How can a nanobody grip a site that is part oily, part polar? On this bacterial DUF3343 domain-containing protein, a helix and neighbouring strands present isoleucines, leucine and methionine among charged side chains and backbone groups. A binder has to cover the hydrocarbon without leaving polar atoms buried and unpaired.

Target sequence: MESNVLYLFKNTRAVILAQKSIIKLNLKCLIIPVPRTISSECGMCIETKKSNEELIDKTLDELGIYYHKK

Starting nanobody: QVQLQESGGGLVQAGGSLRLSCAASGHTDSLLGVGWFRQAPGKEREFVGAISLVYDDTSYADSVKDRFTISRDNAKNTVYLEMNNLKPEDTAVYYCAASELLYKFPYPQDFYDYWGQGTQVTVSS

Here is the predicted structure of the unmutated complex.
Amino acid sequence: MESNVLYLFKNTRAVILAQKSIIKLNLKCLIIPVPRTISSECGMCIETKKSNEELIDKTLDELGIYYHKK
Amino acid sequence: QVQLQESGGGLVQAGGSLRLSCAASGHTDSLLGVGWFRQAPGKEREFVGAISLVYDDTSYADSVKDRFTISRDNAKNTVYLEMNNLKPEDTAVYYCAASELLYKFPYPQDFYDYWGQGTQVTVSS
């Protein structure tokens, strides 16, 4: 059972820093538009497998990057 | 800075083949993805296909799926668009574009950071 998690950020700079950091962990992550079901505003978020969640959370926390998961 | 240059365009008869090249120079190690777009006279620029430079996955527009193939040569910093079984409706200026972010395709062209100048492909019937 494969499911995804979305990481939402306050601005584009945070998305850039986050994706580059996750790629350095050798984890797959892709940028998508924030789904309309989550927000009516334009924006970008990162889609990745839920199994990556613990390592990504640790890394983003260490970098001081604020995020929300969905 | 990154500079992109397309080459390989030209005139070809319907059913023929062409291979386009997109050569990258400058700070190319920052690039994560390359996309191909095309613009026919009087139409909006449309997505053709893309490749991830990190994961090597490809994605294609439905209109070119099974006829076009994207590949790359890591040693030459070059991405190729192989076009087979060409049709007159494939006539367009073809552009390569590159990004320092990795998007799930297709993604709006406004998010690509670098663009080539384009190469004309003309398919005669």

Residues are numbered sequentially along each chain, not by an antibody scheme. All structures and outcomes here are computed rather than measured, each effect coming from a comparison of modelled interfaces. Every variant is built on the best design so far, the incumbent, and judged against it.

What does Y55F+D57E do in the binder's CDR2? Predicted binding is weaker, and the variant cannot be placed with confidence. Tyr55 originally hydrogen-bonds to the backbone of target Leu27 and Cys29 and rests against target Lys28, which forms a salt bridge with binder Asp57. Phenylalanine lacks the hydroxyl and glutamate holds its charge farther out, so either could disturb this polar patch.

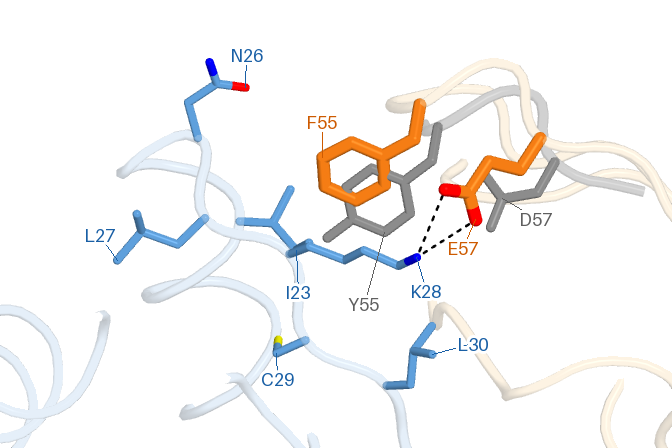
Y55F+D57E near target Leu27, Lys28 and Cys29, with old side chains gray, new ones orange and target residues blue. Each close-up shows one of several predicted models, with close polar atoms joined by dashes; the discussion ignores those that don't recur across predictions.

How does Y55R+Y107S fare? It is expected to reduce affinity, and no reliable binding geometry emerges. Arginine trades the ring of binder Tyr55 for a positive charge that might repel target Lys28. Binder Tyr107, in CDR3, has no lasting contact to lose, though it could support the loop.

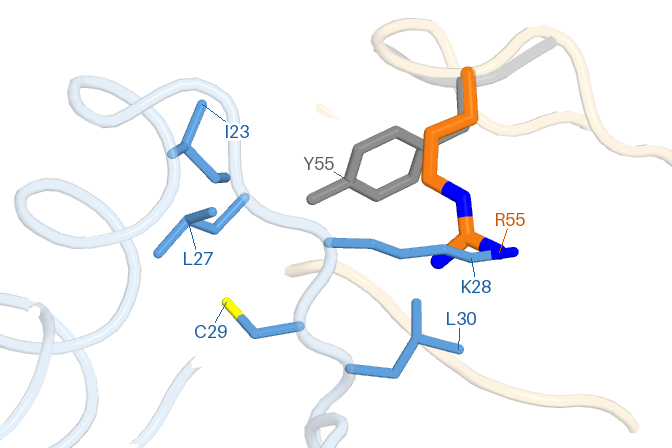
Y55R laid onto the earlier design's pose, near target Leu27, Lys28 and Cys29.

What about L101M+P108L, both in CDR3? This variant comes out ahead in the prediction and becomes the incumbent. Binder Leu101 touches target Ile16 and Ile31, while the longer, more flexible methionine also reaches Thr12 and Met44, plausibly filling the hollow between helix and strands better. Position 108 makes no steady contact before or after. Elsewhere, binder Phe105 settles against target Ile32, and the Asp57 salt bridge is lost.

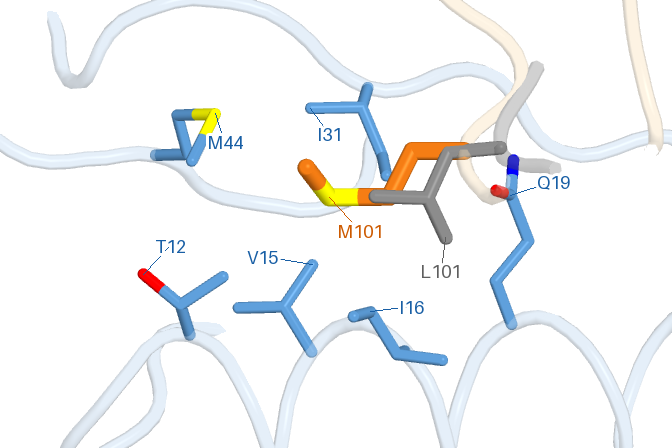
L101M among target Thr12, Ile16, Ile31 and Met44.

Does D113A, late in CDR3, make a difference? It is expected to enhance affinity and is carried forward. Neither aspartate nor alanine touches the target consistently, so contacts do not explain the gain. Removing the charge may influence how the loop sits.

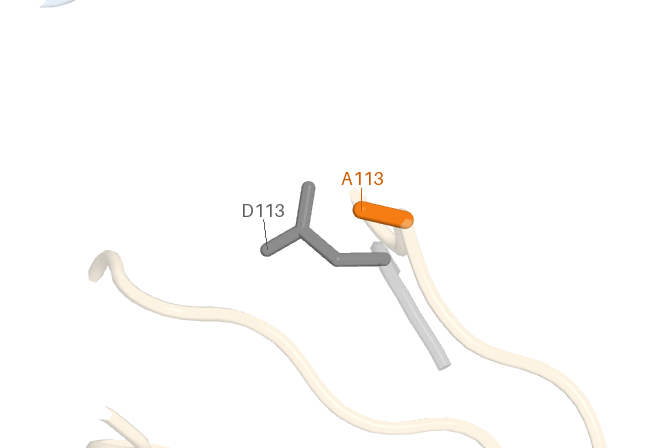
D113A, with no target residue close enough to be drawn.

What follows from D56G+M101F? Predicted affinity is lower. Phenylalanine at binder position 101 still meets target Ile16, Ile31 and Met44 but misses Thr12, perhaps because a rigid ring adapts less well than methionine. Position 56 stays out of steady contact, although glycine could loosen CDR2.

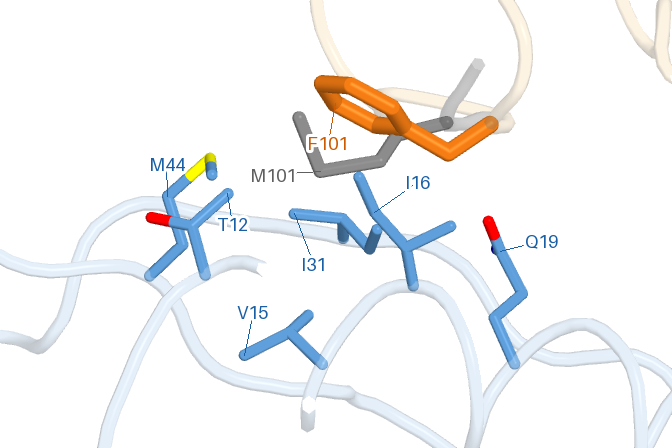
M101F among target Thr12, Ile16, Ile31 and Met44.

How does the binder respond to L32P+F105P? Predicted binding is much weaker, with no dependable placement on the target. Binder Leu32, in CDR1, only grazes target Gln19 and Ile23, whereas Phe105 covers target Ile32 and Pro33. Proline removes that aromatic cover and restricts the backbone at both positions, which may distort either loop.

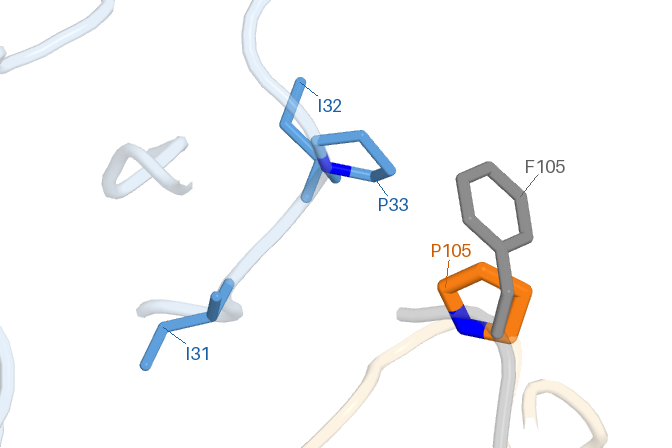
F105P laid onto the earlier design's pose, beside target Ile32 and Pro33.

Where does Y55R+L102F+F111I land? It comes out far behind in the prediction, and its docking is uncertain. In the incumbent, the backbone of binder Leu102 hydrogen-bonds to target Gln19 and the Ile31 backbone, and a bulky ring might push these partners apart. The variant also replaces Tyr55 at the target's Leu27–Lys28 loop and Phe111 against target Pro33, so no single cause stands out.

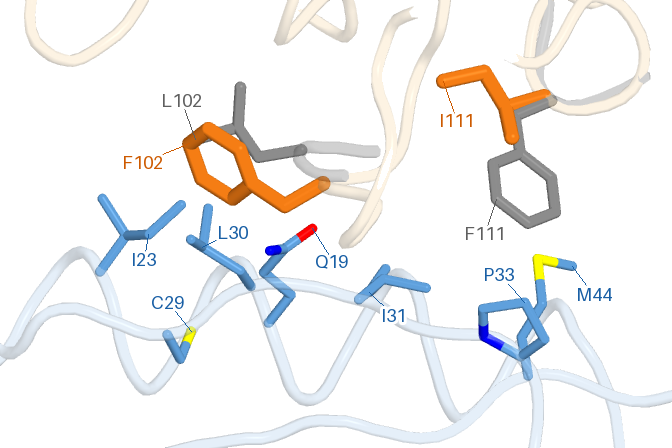
L102F+F111I laid onto the earlier design's pose, near target Gln19, Ile31 and Pro33.

What happens with L32F+E100D? Predicted affinity falls. Binder Phe32 leans on target Lys20 and Ile23, where leucine only brushes the helix. However, the shorter Asp100 gives up glutamate's light touch on target Ile16 and Lys20, and binder Tyr55 loses its hydrogen bond to target Leu27. The new packing apparently does not make up for the other changes.

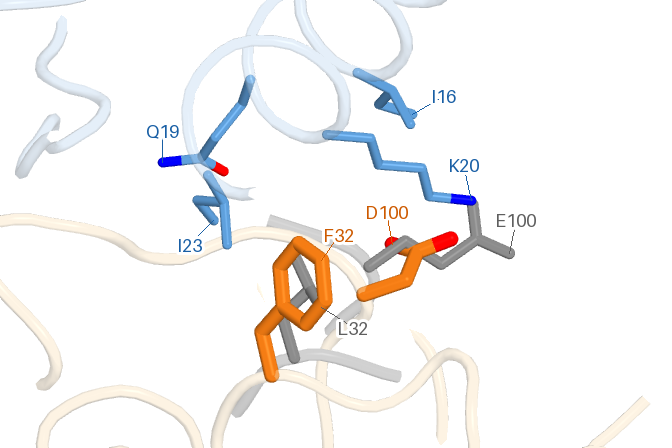
L32F+E100D beside target Ile16, Gln19, Lys20 and Ile23.

And G33A+M101L? This pair is expected to reduce affinity sharply. Leucine at binder position 101 keeps target Ile16, Ile31 and Met44 but falls short of Thr12. Binder position 33, in CDR1, has no steady contact as glycine or alanine. So modest a change in contacts does not readily explain so large a drop.

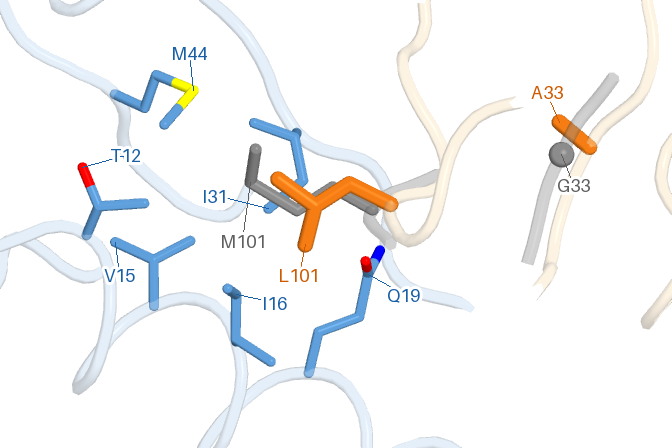
G33A+M101L, with target Thr12, Ile16, Ile31 and Met44.

What is the effect of E100V+Y103L in CDR3? Predicted binding is stronger, and both mutations are kept. Binder Val100 nestles against target Ile16, a hydrocarbon surface that probably suits it better than it suits glutamate. Leu103 retains tyrosine's contact with target Ile31 but not Met44. Binder Leu108 now reaches target Pro33, while Met101 lets go of Thr12, so that contact seems dispensable.

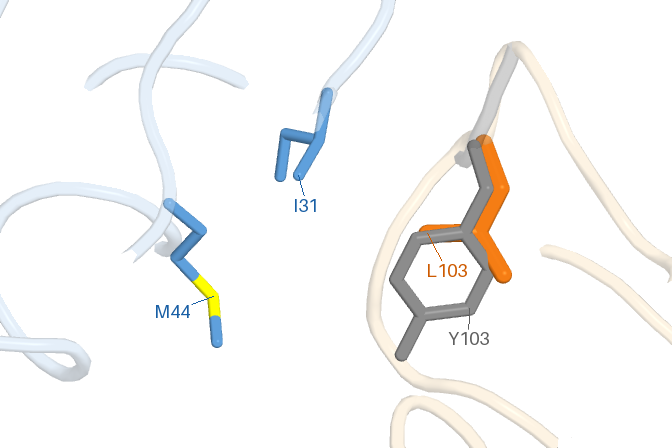
Y103L beside target Ile31 and Met44.

How does M101L+L103M+D110G compare? It comes out behind in the prediction. Binder Leu101 meets the same target residues as methionine, Ile16, Ile31 and Met44, but Met103 merely skims target Leu30 and Ile31, where leucine sits firmly against Ile31. That looser fit may contribute, as may added flexibility from glycine at 110, a position without steady contact.

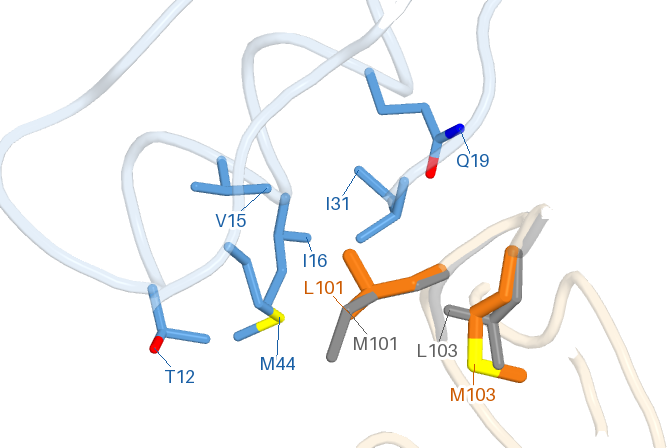
M101L+L103M near target Ile16, Ile31 and Met44.

What comes of S30F+L102F+F105V? Predicted affinity is far lower, and the model finds no convincing complex. Binder Ser30, in CDR1, lies lightly against target Lys20, while Leu102 touches target Leu30 and bonds through its backbone to Gln19 and Ile31. Rings could crowd either spot, and valine at 105 offers less surface to target Ile32 and Pro33.

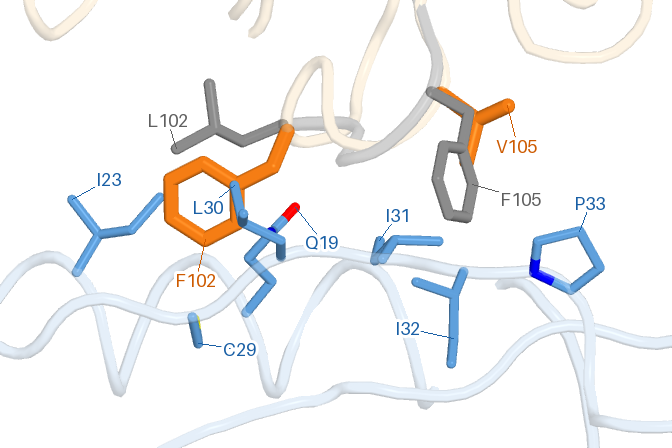
L102F+F105V laid onto the earlier design's pose, near target Gln19, Leu30, Ile31, Ile32 and Pro33.

What does Y55G+L103P+F111L bring? Predicted binding weakens greatly, leaving the binder's position in doubt. Binder Tyr55 only brushes target Leu27 and Lys28 in this incumbent, but Leu103 lies against target Ile31, and Phe111 spans Ile31, Pro33 and Met44. Shrinking that ring may uncover the patch, while proline could bend the stretch of CDR3 that pairs with the target's strand.

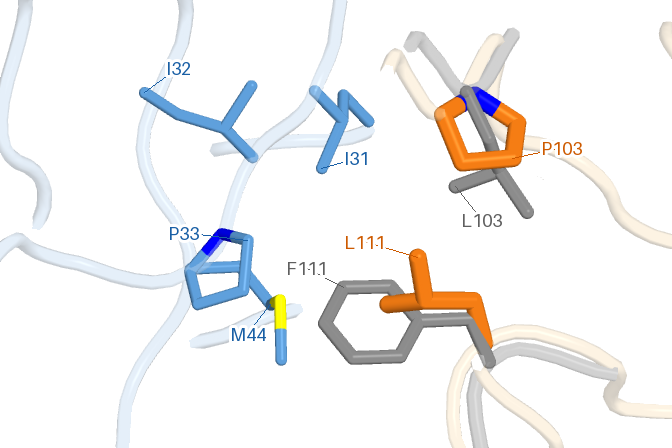
L103P+F111L near target Ile31, Pro33 and Met44.

How does G33Q+L102I+F105Y turn out? Predicted affinity is higher, making this the new incumbent. Binder Ile102 preserves the backbone hydrogen bonds to target Gln19 and Ile31 and shifts its side-chain contact from Leu30 to Gln19; its β-branched shape may favor an extended backbone. Tyr105 covers target Ile32 and Pro33 as phenylalanine does, and Gln33, like glycine, makes no steady contact. Binder Asp57 regains its salt bridge to target Lys28, while Phe111 leaves target Pro33. The credit belongs to the mutations as a set.

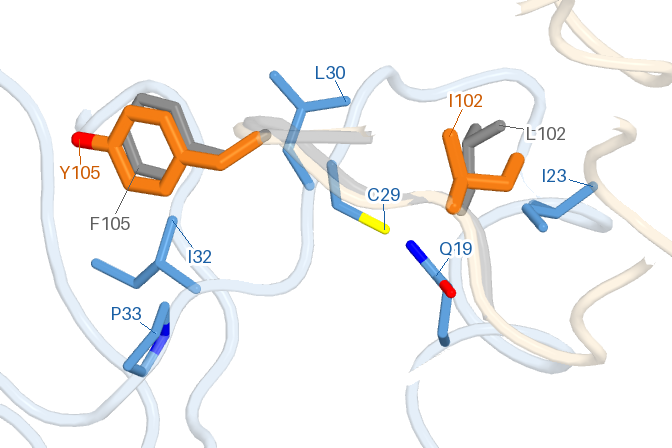
L102I+F105Y near target Gln19, Leu30, Ile32 and Pro33.

What about L32F+M101P? The variant falls far behind in the prediction and has no trustworthy pose. Proline cannot match the reach of binder Met101 toward target Ile16, Ile31 and Met44, and it constrains the backbone just before Ile102. Phenylalanine at binder position 32, where leucine grazes target Gln19 and Ile23, may add to the cost.

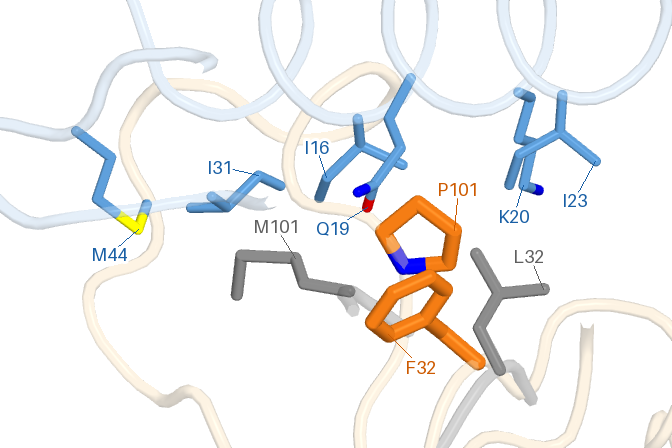
L32F+M101P laid onto the earlier design's pose, near target Ile16, Gln19, Ile23, Ile31 and Met44.

What does Y55F+D57V change? It is expected to reduce affinity substantially. Binder Phe55 still rests on target Lys28, but without the hydroxyl its hydrogen bonds to Leu27 and Cys29 disappear, and Val57 cannot form the salt bridge. Binder Ile102 gains target Ile23 while Met101 loses Ile16. The ring alone seems insufficient for this polar loop.

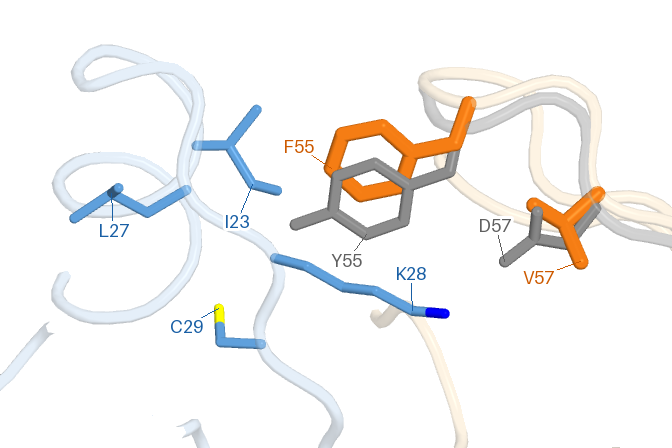
Y55F+D57V beside target Leu27, Lys28 and Cys29.

How is the interface affected by D57N+K104L? Predicted binding is far weaker, and no arrangement is modelled with confidence. Binder Lys104 lays its hydrocarbon stem along target Leu30 and Ile32, pairs its backbone with Ile31 and forms a salt bridge with Glu47. Leucine offers hydrocarbon but no charge, and asparagine at 57 likewise forfeits the salt bridge to target Lys28.

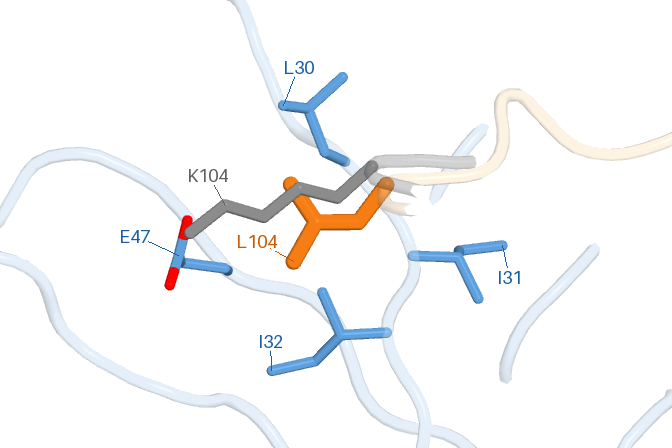
K104L laid onto the earlier design's pose, near target Leu30, Ile31, Ile32 and Glu47.

What results from Y55F+K104Y+Q109P? Predicted affinity drops steeply, with no well-defined binding mode. Tyrosine cannot replace the charge that binder Lys104 presents to target Glu47, and Phe55 lacks the hydroxyl for the target's Leu27 and Cys29 backbone. Binder Gln109 has no lasting contact, but proline there could reshape CDR3.

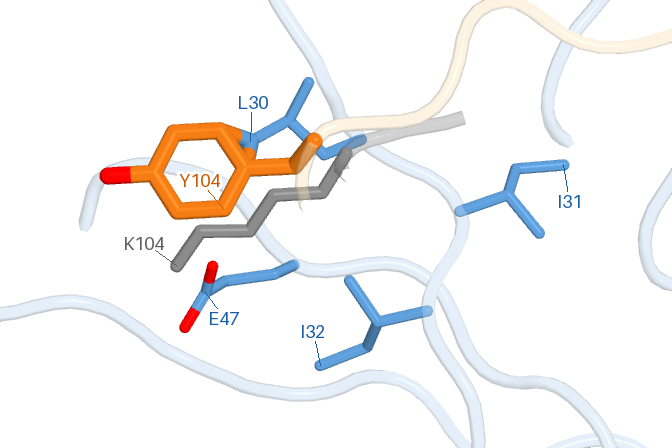
K104Y near target Leu30, Ile31, Ile32 and Glu47.

The best design overall carries G33Q+E100V+L101M+L102I+Y103L+F105Y+P108L+D113A. Its predicted binding is much stronger than that of the starting nanobody, and its interface is modelled with confidence.

Final nanobody: QVQLQESGGGLVQAGGSLRLSCAASGHTDSLLQVGWFRQAPGKEREFVGAISLVYDDTSYADSVKDRFTISRDNAKNTVYLEMNNLKPEDTAVYYCAASVMILKYPYLQDFYAYWGQGTQVTVSS

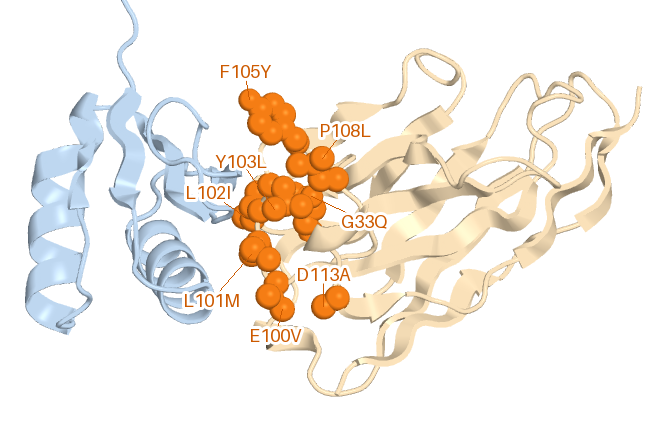
The whole final complex, with the target pale blue, the binder pale orange and side chains that differ from the start as orange spheres.

For this target, the predictions favor a CDR3 whose backbone at 102 and 104 pairs with target Ile31, surrounded by well-fitted hydrophobic side chains. These are valine at 100 against target Ile16, methionine at 101 between Ile16, Ile31 and Met44, isoleucine at 102 beside Gln19, and leucine at 103 on Ile31. An aromatic ring at 105 covers target Ile32 and Pro33, with binder Leu108 also on Pro33, Phe111 on Met44 and Val54 on Ile23. The favored polar anchors are binder Lys104 for target Glu47, Asp57 for Lys28, and Tyr55 for the backbone of Leu27 and Cys29. Away from the contacts, alanine is preferred to aspartate at 113.

The predictions disfavor variants that remove those anchors, put proline at 101, 103 or 105, place phenylalanine at 32, 101 or 102, or shrink Phe111. Since only D113A is tested alone, the other preferences are inferences from mutations made together.